Minibinder mutants against BAG family molecular chaperone regulator 1

The target is BAG family molecular chaperone regulator 1 from Ciona intestinalis.

Target sequence: NLQISMKITLTVGATRHPVEIPEDATVKDLMQTVVEKCKITPENQKLIHRGVTISSDPEKLLTSCDVKSRSRVMVIGKRYDDGEDVALHNLEMIEKDVRSVMRTFDELHEQIDSIMKGFLDEEHKNKAFKQIKKKLLTSSHLLMQSLETMDQMVLGPEFSNARRIRKTMVDKIQSALTSCDKLVAMVDKFIAV

Starting binder sequence: DEDEDDRYDDDDGDDDRYRYYRRRRLIRIEALIKAFERFGDDEDDEEILRALYKQYERLRRRL

Backbone model:
Amino acid sequence: NLQISMKITLTVGATRHPVEIPEDATVKDLMQTVVEKCKITPENQKLIHRGVTISSDPEKLLTSCDVKSRSRVMVIGKRYDDGEDVALHNLEMIEKDVRSVMRTFDELHEQIDSIMKGFLDEEHKNKAFKQIKKKLLTSSHLLMQSLETMDQMVLGPEFSNARRIRKTMVDKIQSALTSCDKLVAMVDKFIAV
Amino acid sequence: DEDEDDRYDDDDGDDDRYRYYRRRRLIRIEALIKAFERFGDDEDDEEILRALYKQYERLRRRL
Repeated sequence: NLQISMKITLTVGATRHPVEIPEDATVKDLMQTVVEKCKITPENQKLIHRGVTISSDPEKLLTSCDVKSRSRVMVIGKRYDDGEDVALHNLEMIEKDVRSVMRTFDELHEQIDSIMKGFLDEEHKNKAFKQIKKKLLTSSHLLMQSLETMDQMVLGPEFSNARRIRKTMVDKIQSALTSCDKLVAMVDKFIAV
Repeated sequence: DEDEDDRYDDDDGDDDRYRYYRRRRLIRIEALIKAFERFGDDEDDEEILRALYKQYERLRRRL
């Protein structure tokens, strides 16, 4: 019923995960078991056996790496504890924050245009543009925080929707930051020495 | 070693795009730090600076 199997121990920090894996399994097969048991994506995995990193050779047989029954394999990597639904929820929250910042950019752009066309004297223009510049840069910081949060998210290998949404949002934020840079440059022309 | 180190940072196959975005983020963080150092030292500005320094150091480290 079962193939010939070996019992090995995966060590993740202080936690030990006993697993059973076929004797003819590859390193890639073990890495998939690590995904299932330890929630560490293959790209985040570093597998160490007897001081040798074996994860760099995914097609190699585990027995060719001297892995056998009662072997201990050290696993290093950041885990993804949440399911795709939680990841999608977190991305939705980030998207709402990004949308808010983009509305702020639109409002600041309109304020810049209004000041340029309006009747403020130069002293009041200068003060207004300085305030707008700080708001633009604070908003840019908020977008950078969103990039940082998404960069630190560890998405499971099967989270195809979350991975696609994250990539799309990174591109959107980069475009918004470029637009913000243009507004800052425009405002800087009016902020006197 | 014949494998590519299994780095999923290029899941769409564009390692140059990731490096480009990383460089742009570093440049922008430096500019933001410089700007906020010139603004007053209220508590909000200081909090922003701490977050920027933290982000900068993380991105500066090699991947």

All structures and outcomes here are computed rather than measured, and real binding may differ.

Q: Should p.Ala51Asn + p.Leu52Phe be expected to bind worse than its parent, the starting binder?

A: Yes, predicted binding is far worse. In the parent, both residues sit on helix 2 and graze target His141, with Ala51 also near target Gln145. The mutant cannot be placed reliably, so crowding by the larger side chains is only a guess.

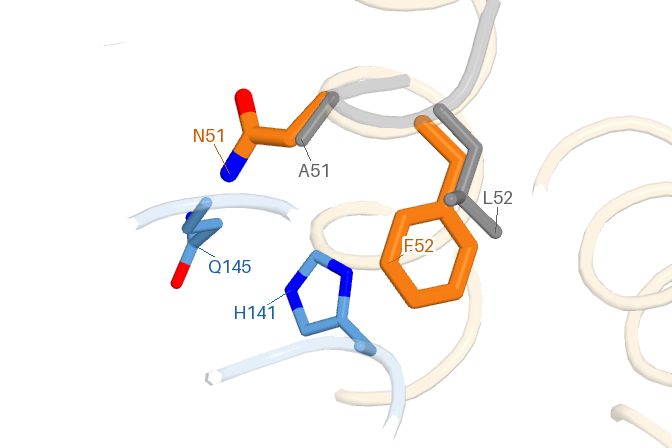
Mutations p.Ala51Asn + p.Leu52Phe are laid onto the parent's pose, with old side chains gray, new ones orange, and target His141 and Gln145 blue. Throughout, dashed lines are the polar contacts of just the one model drawn; a bond that most other predictions lack is treated as absent in the text.

Q: If we swap in p.Asp1Met + p.Arg24Val, does the modelled hold on the target change?

A: Yes, it is predicted to improve, and this mutant becomes the parent. Binder position 1 makes no lasting contact either way. On helix 1, Arg24 brushes target Thr178, whereas Val24 brushes target Gln174. Binder Leu32 also leaves target Ser140. These contacts do not explain the gain.

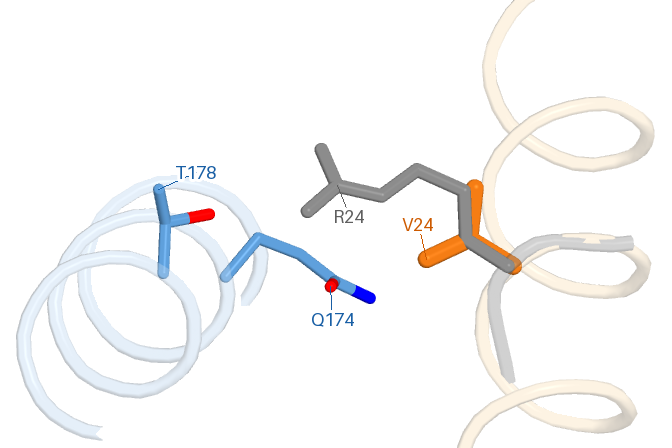
Mutation p.Arg24Val appears beside target Gln174 and Thr178.

Q: True or false: p.Glu4Tyr + p.Asp14Gly + p.Leu52Tyr would boost predicted affinity.

A: False; computed affinity falls sharply, and the parent stays. No dependable pose emerges. Binder Glu4 has no steady partner, but Asp14 forms a salt bridge with target Lys167. Glycine removes that charge and may loosen helix 1, while Tyr52 may be too bulky beside target His141.

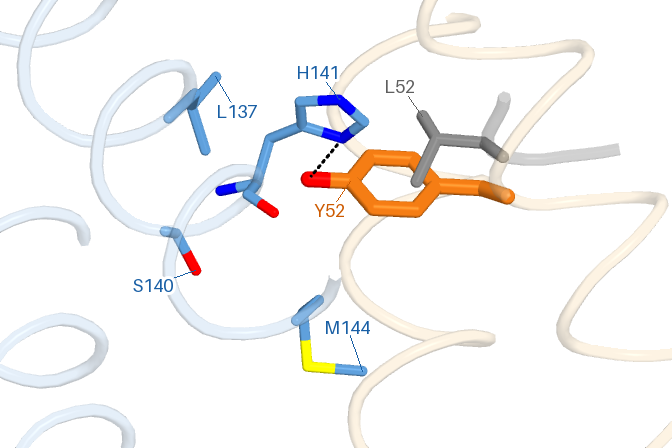
Mutation p.Leu52Tyr is shown with target Leu137, Ser140, His141 and Met144.

Q: Is predicted binding gained or reduced with p.Phe36Tyr + p.Arg58Glu?

A: Greatly reduced in the prediction, so neither is kept. The parent's Phe36 rests on target Leu137 and Thr138, and its Arg58 pairs with target Glu148 and Asp151. The mutant's placement is uncertain, but Glu58 could repel those acids, and the tyrosine hydroxyl could be costly to bury.

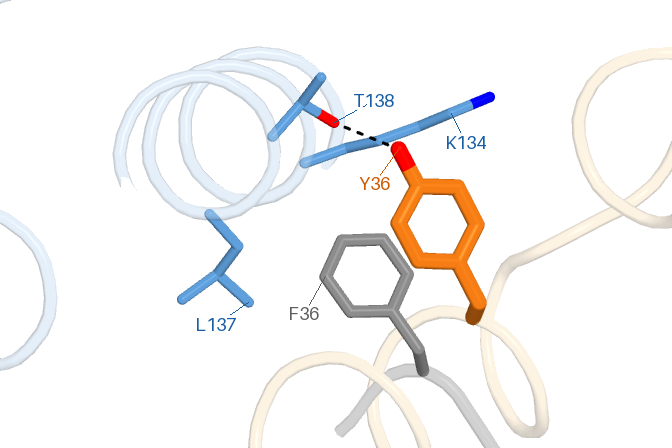
Mutation p.Phe36Tyr appears with target Lys134, Leu137 and Thr138.

Q: Is p.Arg17Glu + p.Ile29Leu enhancing, neutral or detrimental for modelled affinity?

A: Enhancing, as modelled, and both carry forward. On binder helix 1, Arg17 pairs with target Asp171 but lies against the like-charged target Lys167. Glu17 reverses this, bridging to the lysine while near the aspartate. Leu29 retains the packing on target Met144, and binder Arg22 gains a salt bridge to target Asp151. Better charge matching may help, though neither mutation is isolated.

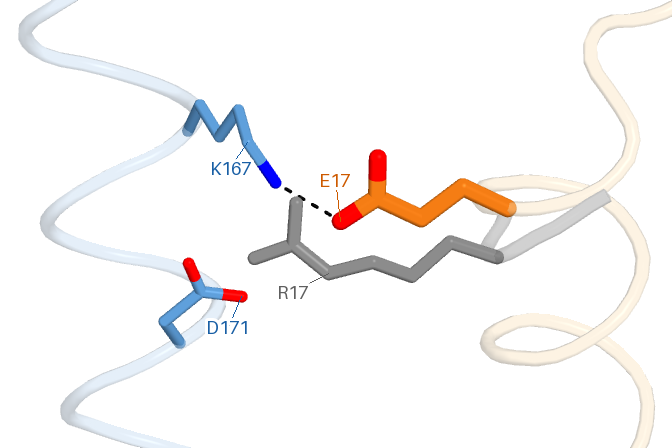
Mutation p.Arg17Glu is shown with target Lys167 and Asp171.

Q: Is p.Tyr21Glu + p.Leu32Ala + p.Arg62Leu expected to bind worse than the parent?

A: No, predicted binding is about the same, and the parent stays. Binder position 21 trades packing on target Val170 and Gln174 and a hydrogen bond to Asp171 for a hydrogen bond to Gln174. Ala32 still reaches target Leu137, while Leu62 loses the bridge to target Asp151. The binder shifts, and new contacts with target Lys134 may compensate.

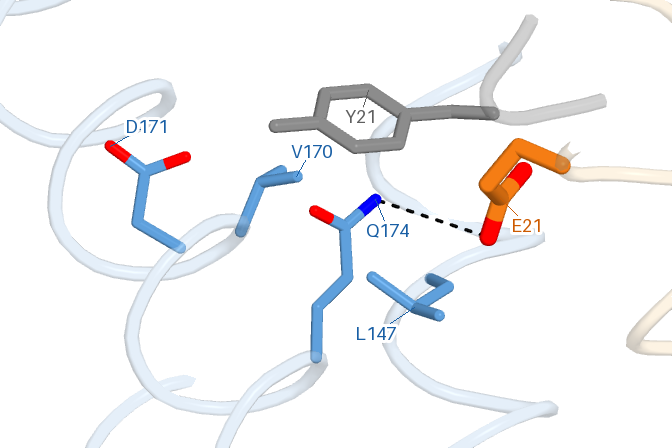
Mutation p.Tyr21Glu appears with target Leu147, Val170, Asp171 and Gln174.

Q: With p.Arg22Thr + p.Arg28Phe swapped in, does the modelled binder hold on any differently?

A: Yes, it is predicted to lose much of its hold, and the mutant is dropped. In the parent, Arg22 pairs with target Asp151. Binder Arg28 lies along target Met144 and Leu177, hydrogen-bonds to Gln174 and Thr178, and bridges to Asp181. No convincing pose remains, plausibly because neutral replacements cannot form either salt bridge.

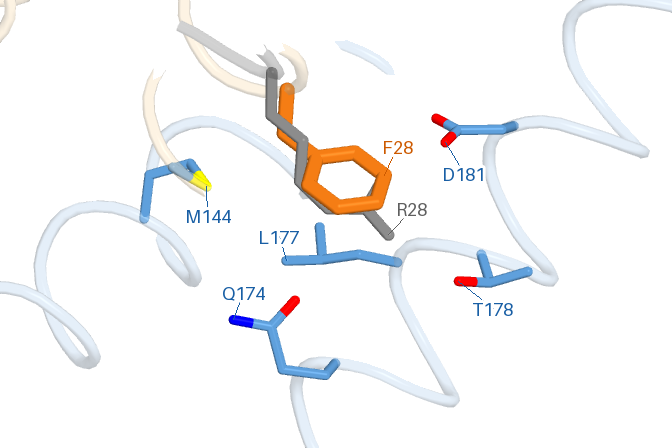
Mutation p.Arg28Phe is laid onto the parent's pose near target Met144, Leu177 and Asp181.

Q: True or false: p.Arg28Met + p.Ile48Met would raise computed affinity.

A: False; predicted affinity drops steeply, and the parent stands. Methionine could mimic the greasy stem of binder Arg28, but not its charged tip. On helix 2, it replaces the branched Ile48 that leans on target His141. Either change could matter, and there is no trustworthy pose to inspect.

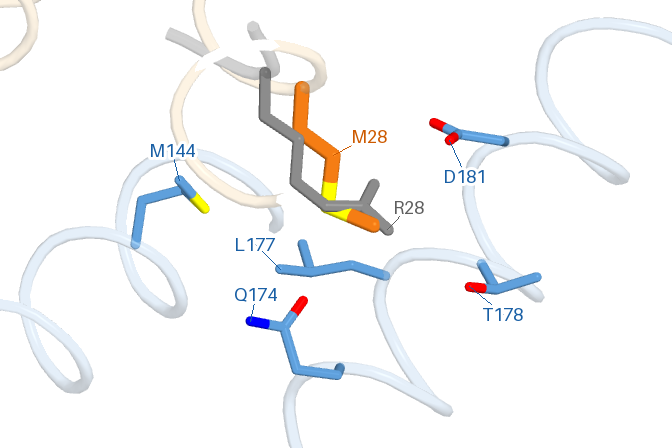
Mutation p.Arg28Met appears with target Met144, Gln174, Leu177, Thr178 and Asp181.

Q: Is modelled binding gained or reduced with p.Glu4Tyr + p.Asp15Glu + p.Tyr18Arg?

A: Gained, by prediction, and all three enter the parent. Binder Tyr18 only skims target Arg166 and Lys167, whereas Arg18 engages both the side chain and backbone of target Asp151. This may outweigh the like-charge approaches of Arg18 to target Arg166 and Glu15 to target Glu43. Tyr4 finds no steady partner, and the individual contributions remain unresolved.

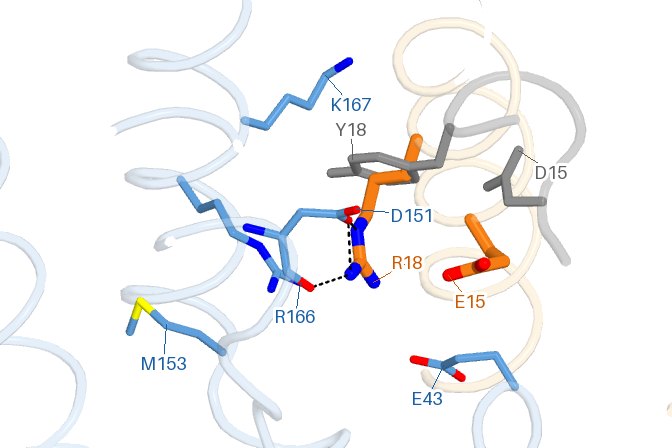
Mutations p.Asp15Glu + p.Tyr18Arg are shown with target Glu43, Asp151, Arg166 and Lys167.

Q: How does p.Leu52Tyr + p.Lys54Arg classify for predicted affinity: enhancing, neutral or detrimental?

A: Detrimental, as computed, so neither is kept. Binder Leu52 packs against target His141; tyrosine adds packing on target Met144 and backbone hydrogen bonds to Leu137 and His141. However, binder Arg28 loses its hydrogen bonds to target Gln174 and Thr178, and binder Leu32 leaves Leu137. Position 54 stays out of contact, suggesting that the larger ring disturbs the surrounding fit.

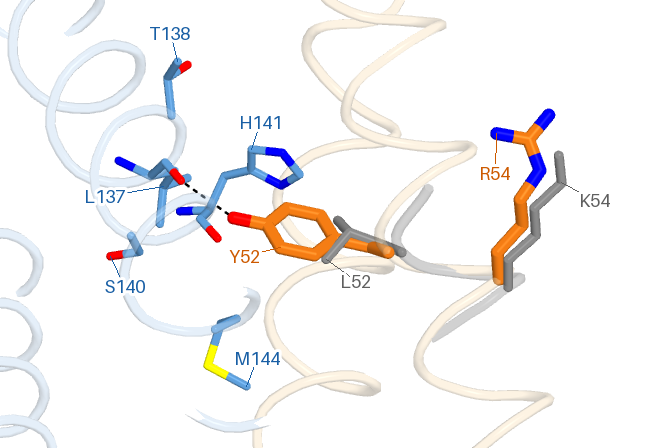
Mutations p.Leu52Tyr + p.Lys54Arg appear with target Leu137, His141 and Met144.

Q: Should we expect p.Leu29Met + p.Asp42Glu to bind worse than the parent?

A: Yes, modelled binding is far worse, and the parent remains. Met29 keeps the contact with target Met144 and extends to Glu148, while Glu42 in the binder's loop preserves the bridge to target Lys134. Binder Arg28 again loses its hydrogen bonds, and Ala35 leaves target Leu137. Those losses may contribute, but hardly explain so large a drop.

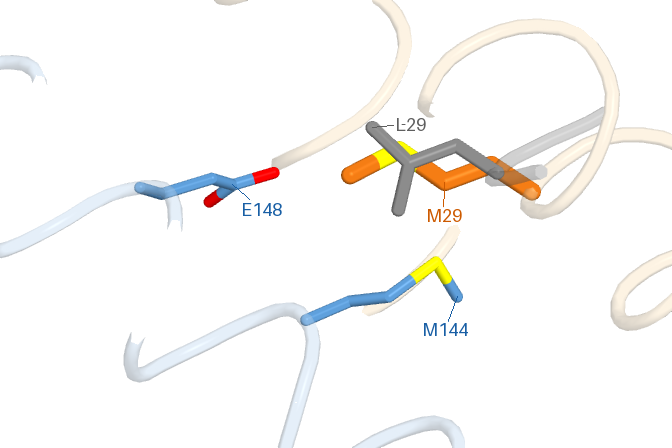
Mutation p.Leu29Met is shown beside target Met144 and Glu148.

Q: Does swapping in p.Tyr21Phe + p.Phe39Ser alter the predicted grip?

A: Not really; it is computed to be much the same, so the parent stays. Phe21 still covers target Val170 and Gln174 without the hydrogen bond to Asp171. Ser39 gives up the packing against target Lys130, Lys133 and Lys134. Both the hydroxyl at 21 and the ring at 39 therefore seem dispensable.

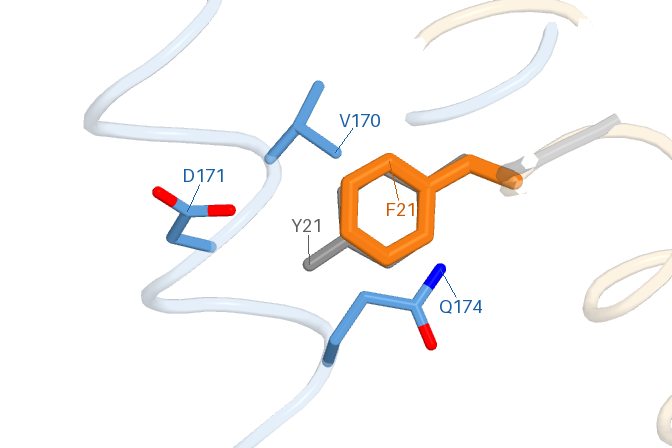
Mutation p.Tyr21Phe appears with target Val170, Asp171 and Gln174.

Q: True or false: p.Tyr8Lys + p.Arg62Leu would increase modelled affinity.

A: False; predicted affinity stays level, and neither is adopted. Binder position 8 has no stable contact either way. Near the end of helix 2, Leu62 gives up the salt bridge to target Asp151, perhaps cheaply because other binder arginines already pair with that acid.

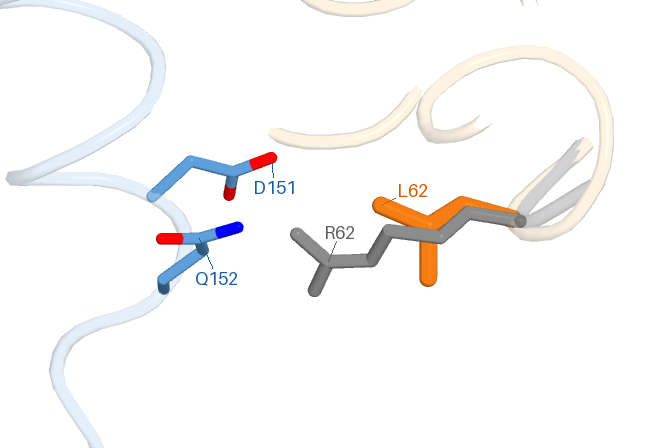
Mutation p.Arg62Leu is shown near target Asp151 and Gln152.

Q: Is computed binding gained or reduced with p.Arg22Phe + p.Leu32Thr?

A: Reduced, by prediction, and the parent is retained. Phe22 still touches target Asp151 but cannot pair with its charge. The smaller, more polar Thr32 largely loses leucine's packing on target Leu137 and Ser140. The binder shifts and its Arg18 also loses its bonds to Asp151, so weaker charge pairing may contribute.

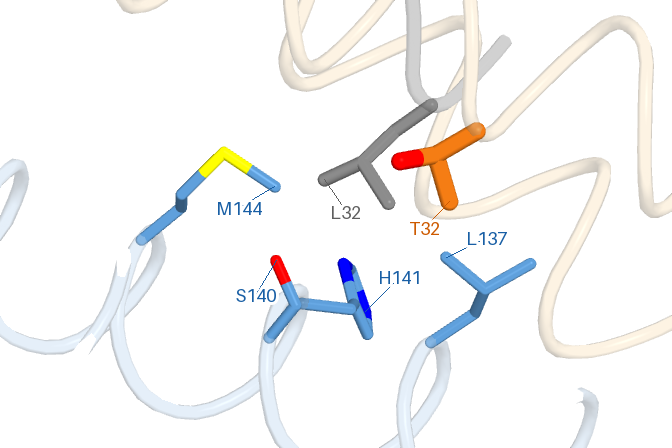
Mutation p.Leu32Thr appears with target Leu137, Ser140, His141 and Met144.

Q: Is the predicted effect of p.Arg7Leu + p.Asp11Pro + p.Arg18Lys on affinity enhancing, neutral or detrimental?

A: Strongly detrimental, as modelled, so all are discarded. Lys18 keeps the charge but loses arginine's bonds to target Asp151, and the pose moves. Pro11 replaces an aspartate that grazes target Arg163 and may distort binder helix 1. Position 7 makes no steady contact before or after.

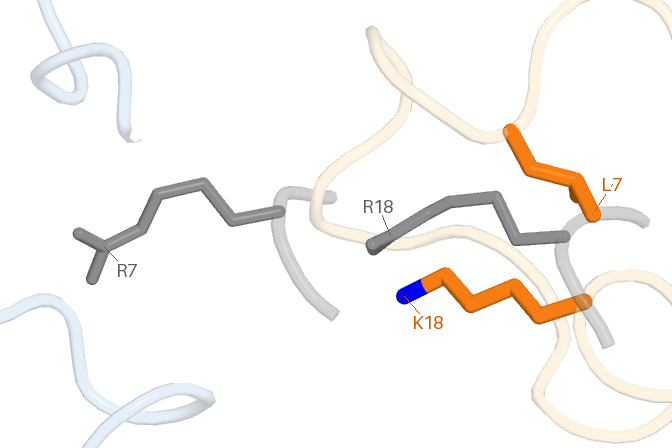
Mutations p.Arg7Leu + p.Arg18Lys are shown with the parent laid onto the mutant's pose and no target residue near enough to draw.

Q: Would p.Tyr21Glu + p.Arg22Ile be expected to bind worse than the parent?

A: Yes, predicted binding is far worse, and the parent stays. Binder position 21 leaves target Val170, Asp171 and Gln174, and position 22 leaves target Asp151. The pose shifts, breaking bridges to target Arg163 and Lys167. Since Glu21 is tolerated in an earlier combination, losing Arg22 is the likelier cause, though the parents differ.

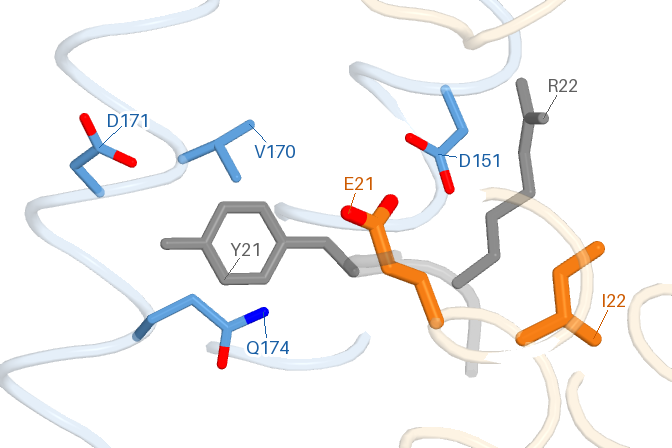
Mutations p.Tyr21Glu + p.Arg22Ile appear with target Asp151, Val170, Asp171 and Gln174.

The best design carries p.Asp1Met + p.Glu4Tyr + p.Asp15Glu + p.Arg17Glu + p.Tyr18Arg + p.Arg24Val + p.Ile29Leu. It is predicted to bind far better than the start, with a confidently modelled interface.

Final binder sequence: MEDYDDRYDDDDGDEDERRYYRRVRLIRLEALIKAFERFGDDEDDEEILRALYKQYERLRRRL

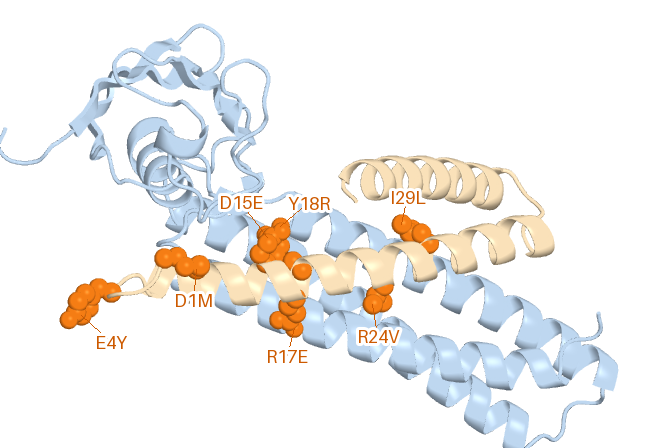
The final complex shows the target in pale blue and the binder in pale orange, with side chains that differ from the start as orange spheres.

The predictions favor a binder that matches this target's charges around a snug nonpolar center, although combined mutations make each positional preference an inference. They favor arginines at binder positions 18 and 22 for target Asp151, and at 28 for target Asp181 and its polar neighbors. The best design also sets Arg25 and Arg58 against target Asp151 and Glu148, and acids at 14, 17, 42 and 45 against target Arg163, Lys167 and Lys134. Along target Leu137, His141 and Met144, the favored binder residues are Leu29, Leu32, Phe36, Ile48 and Leu52.

The predictions tolerate changes at binder positions 39 and 62, and phenylalanine at 21. They disfavor mutants that put an aromatic ring at 52 or an acid at 58, bring glycine or proline into helix 1, or replace the arginines at 18, 22 or 28.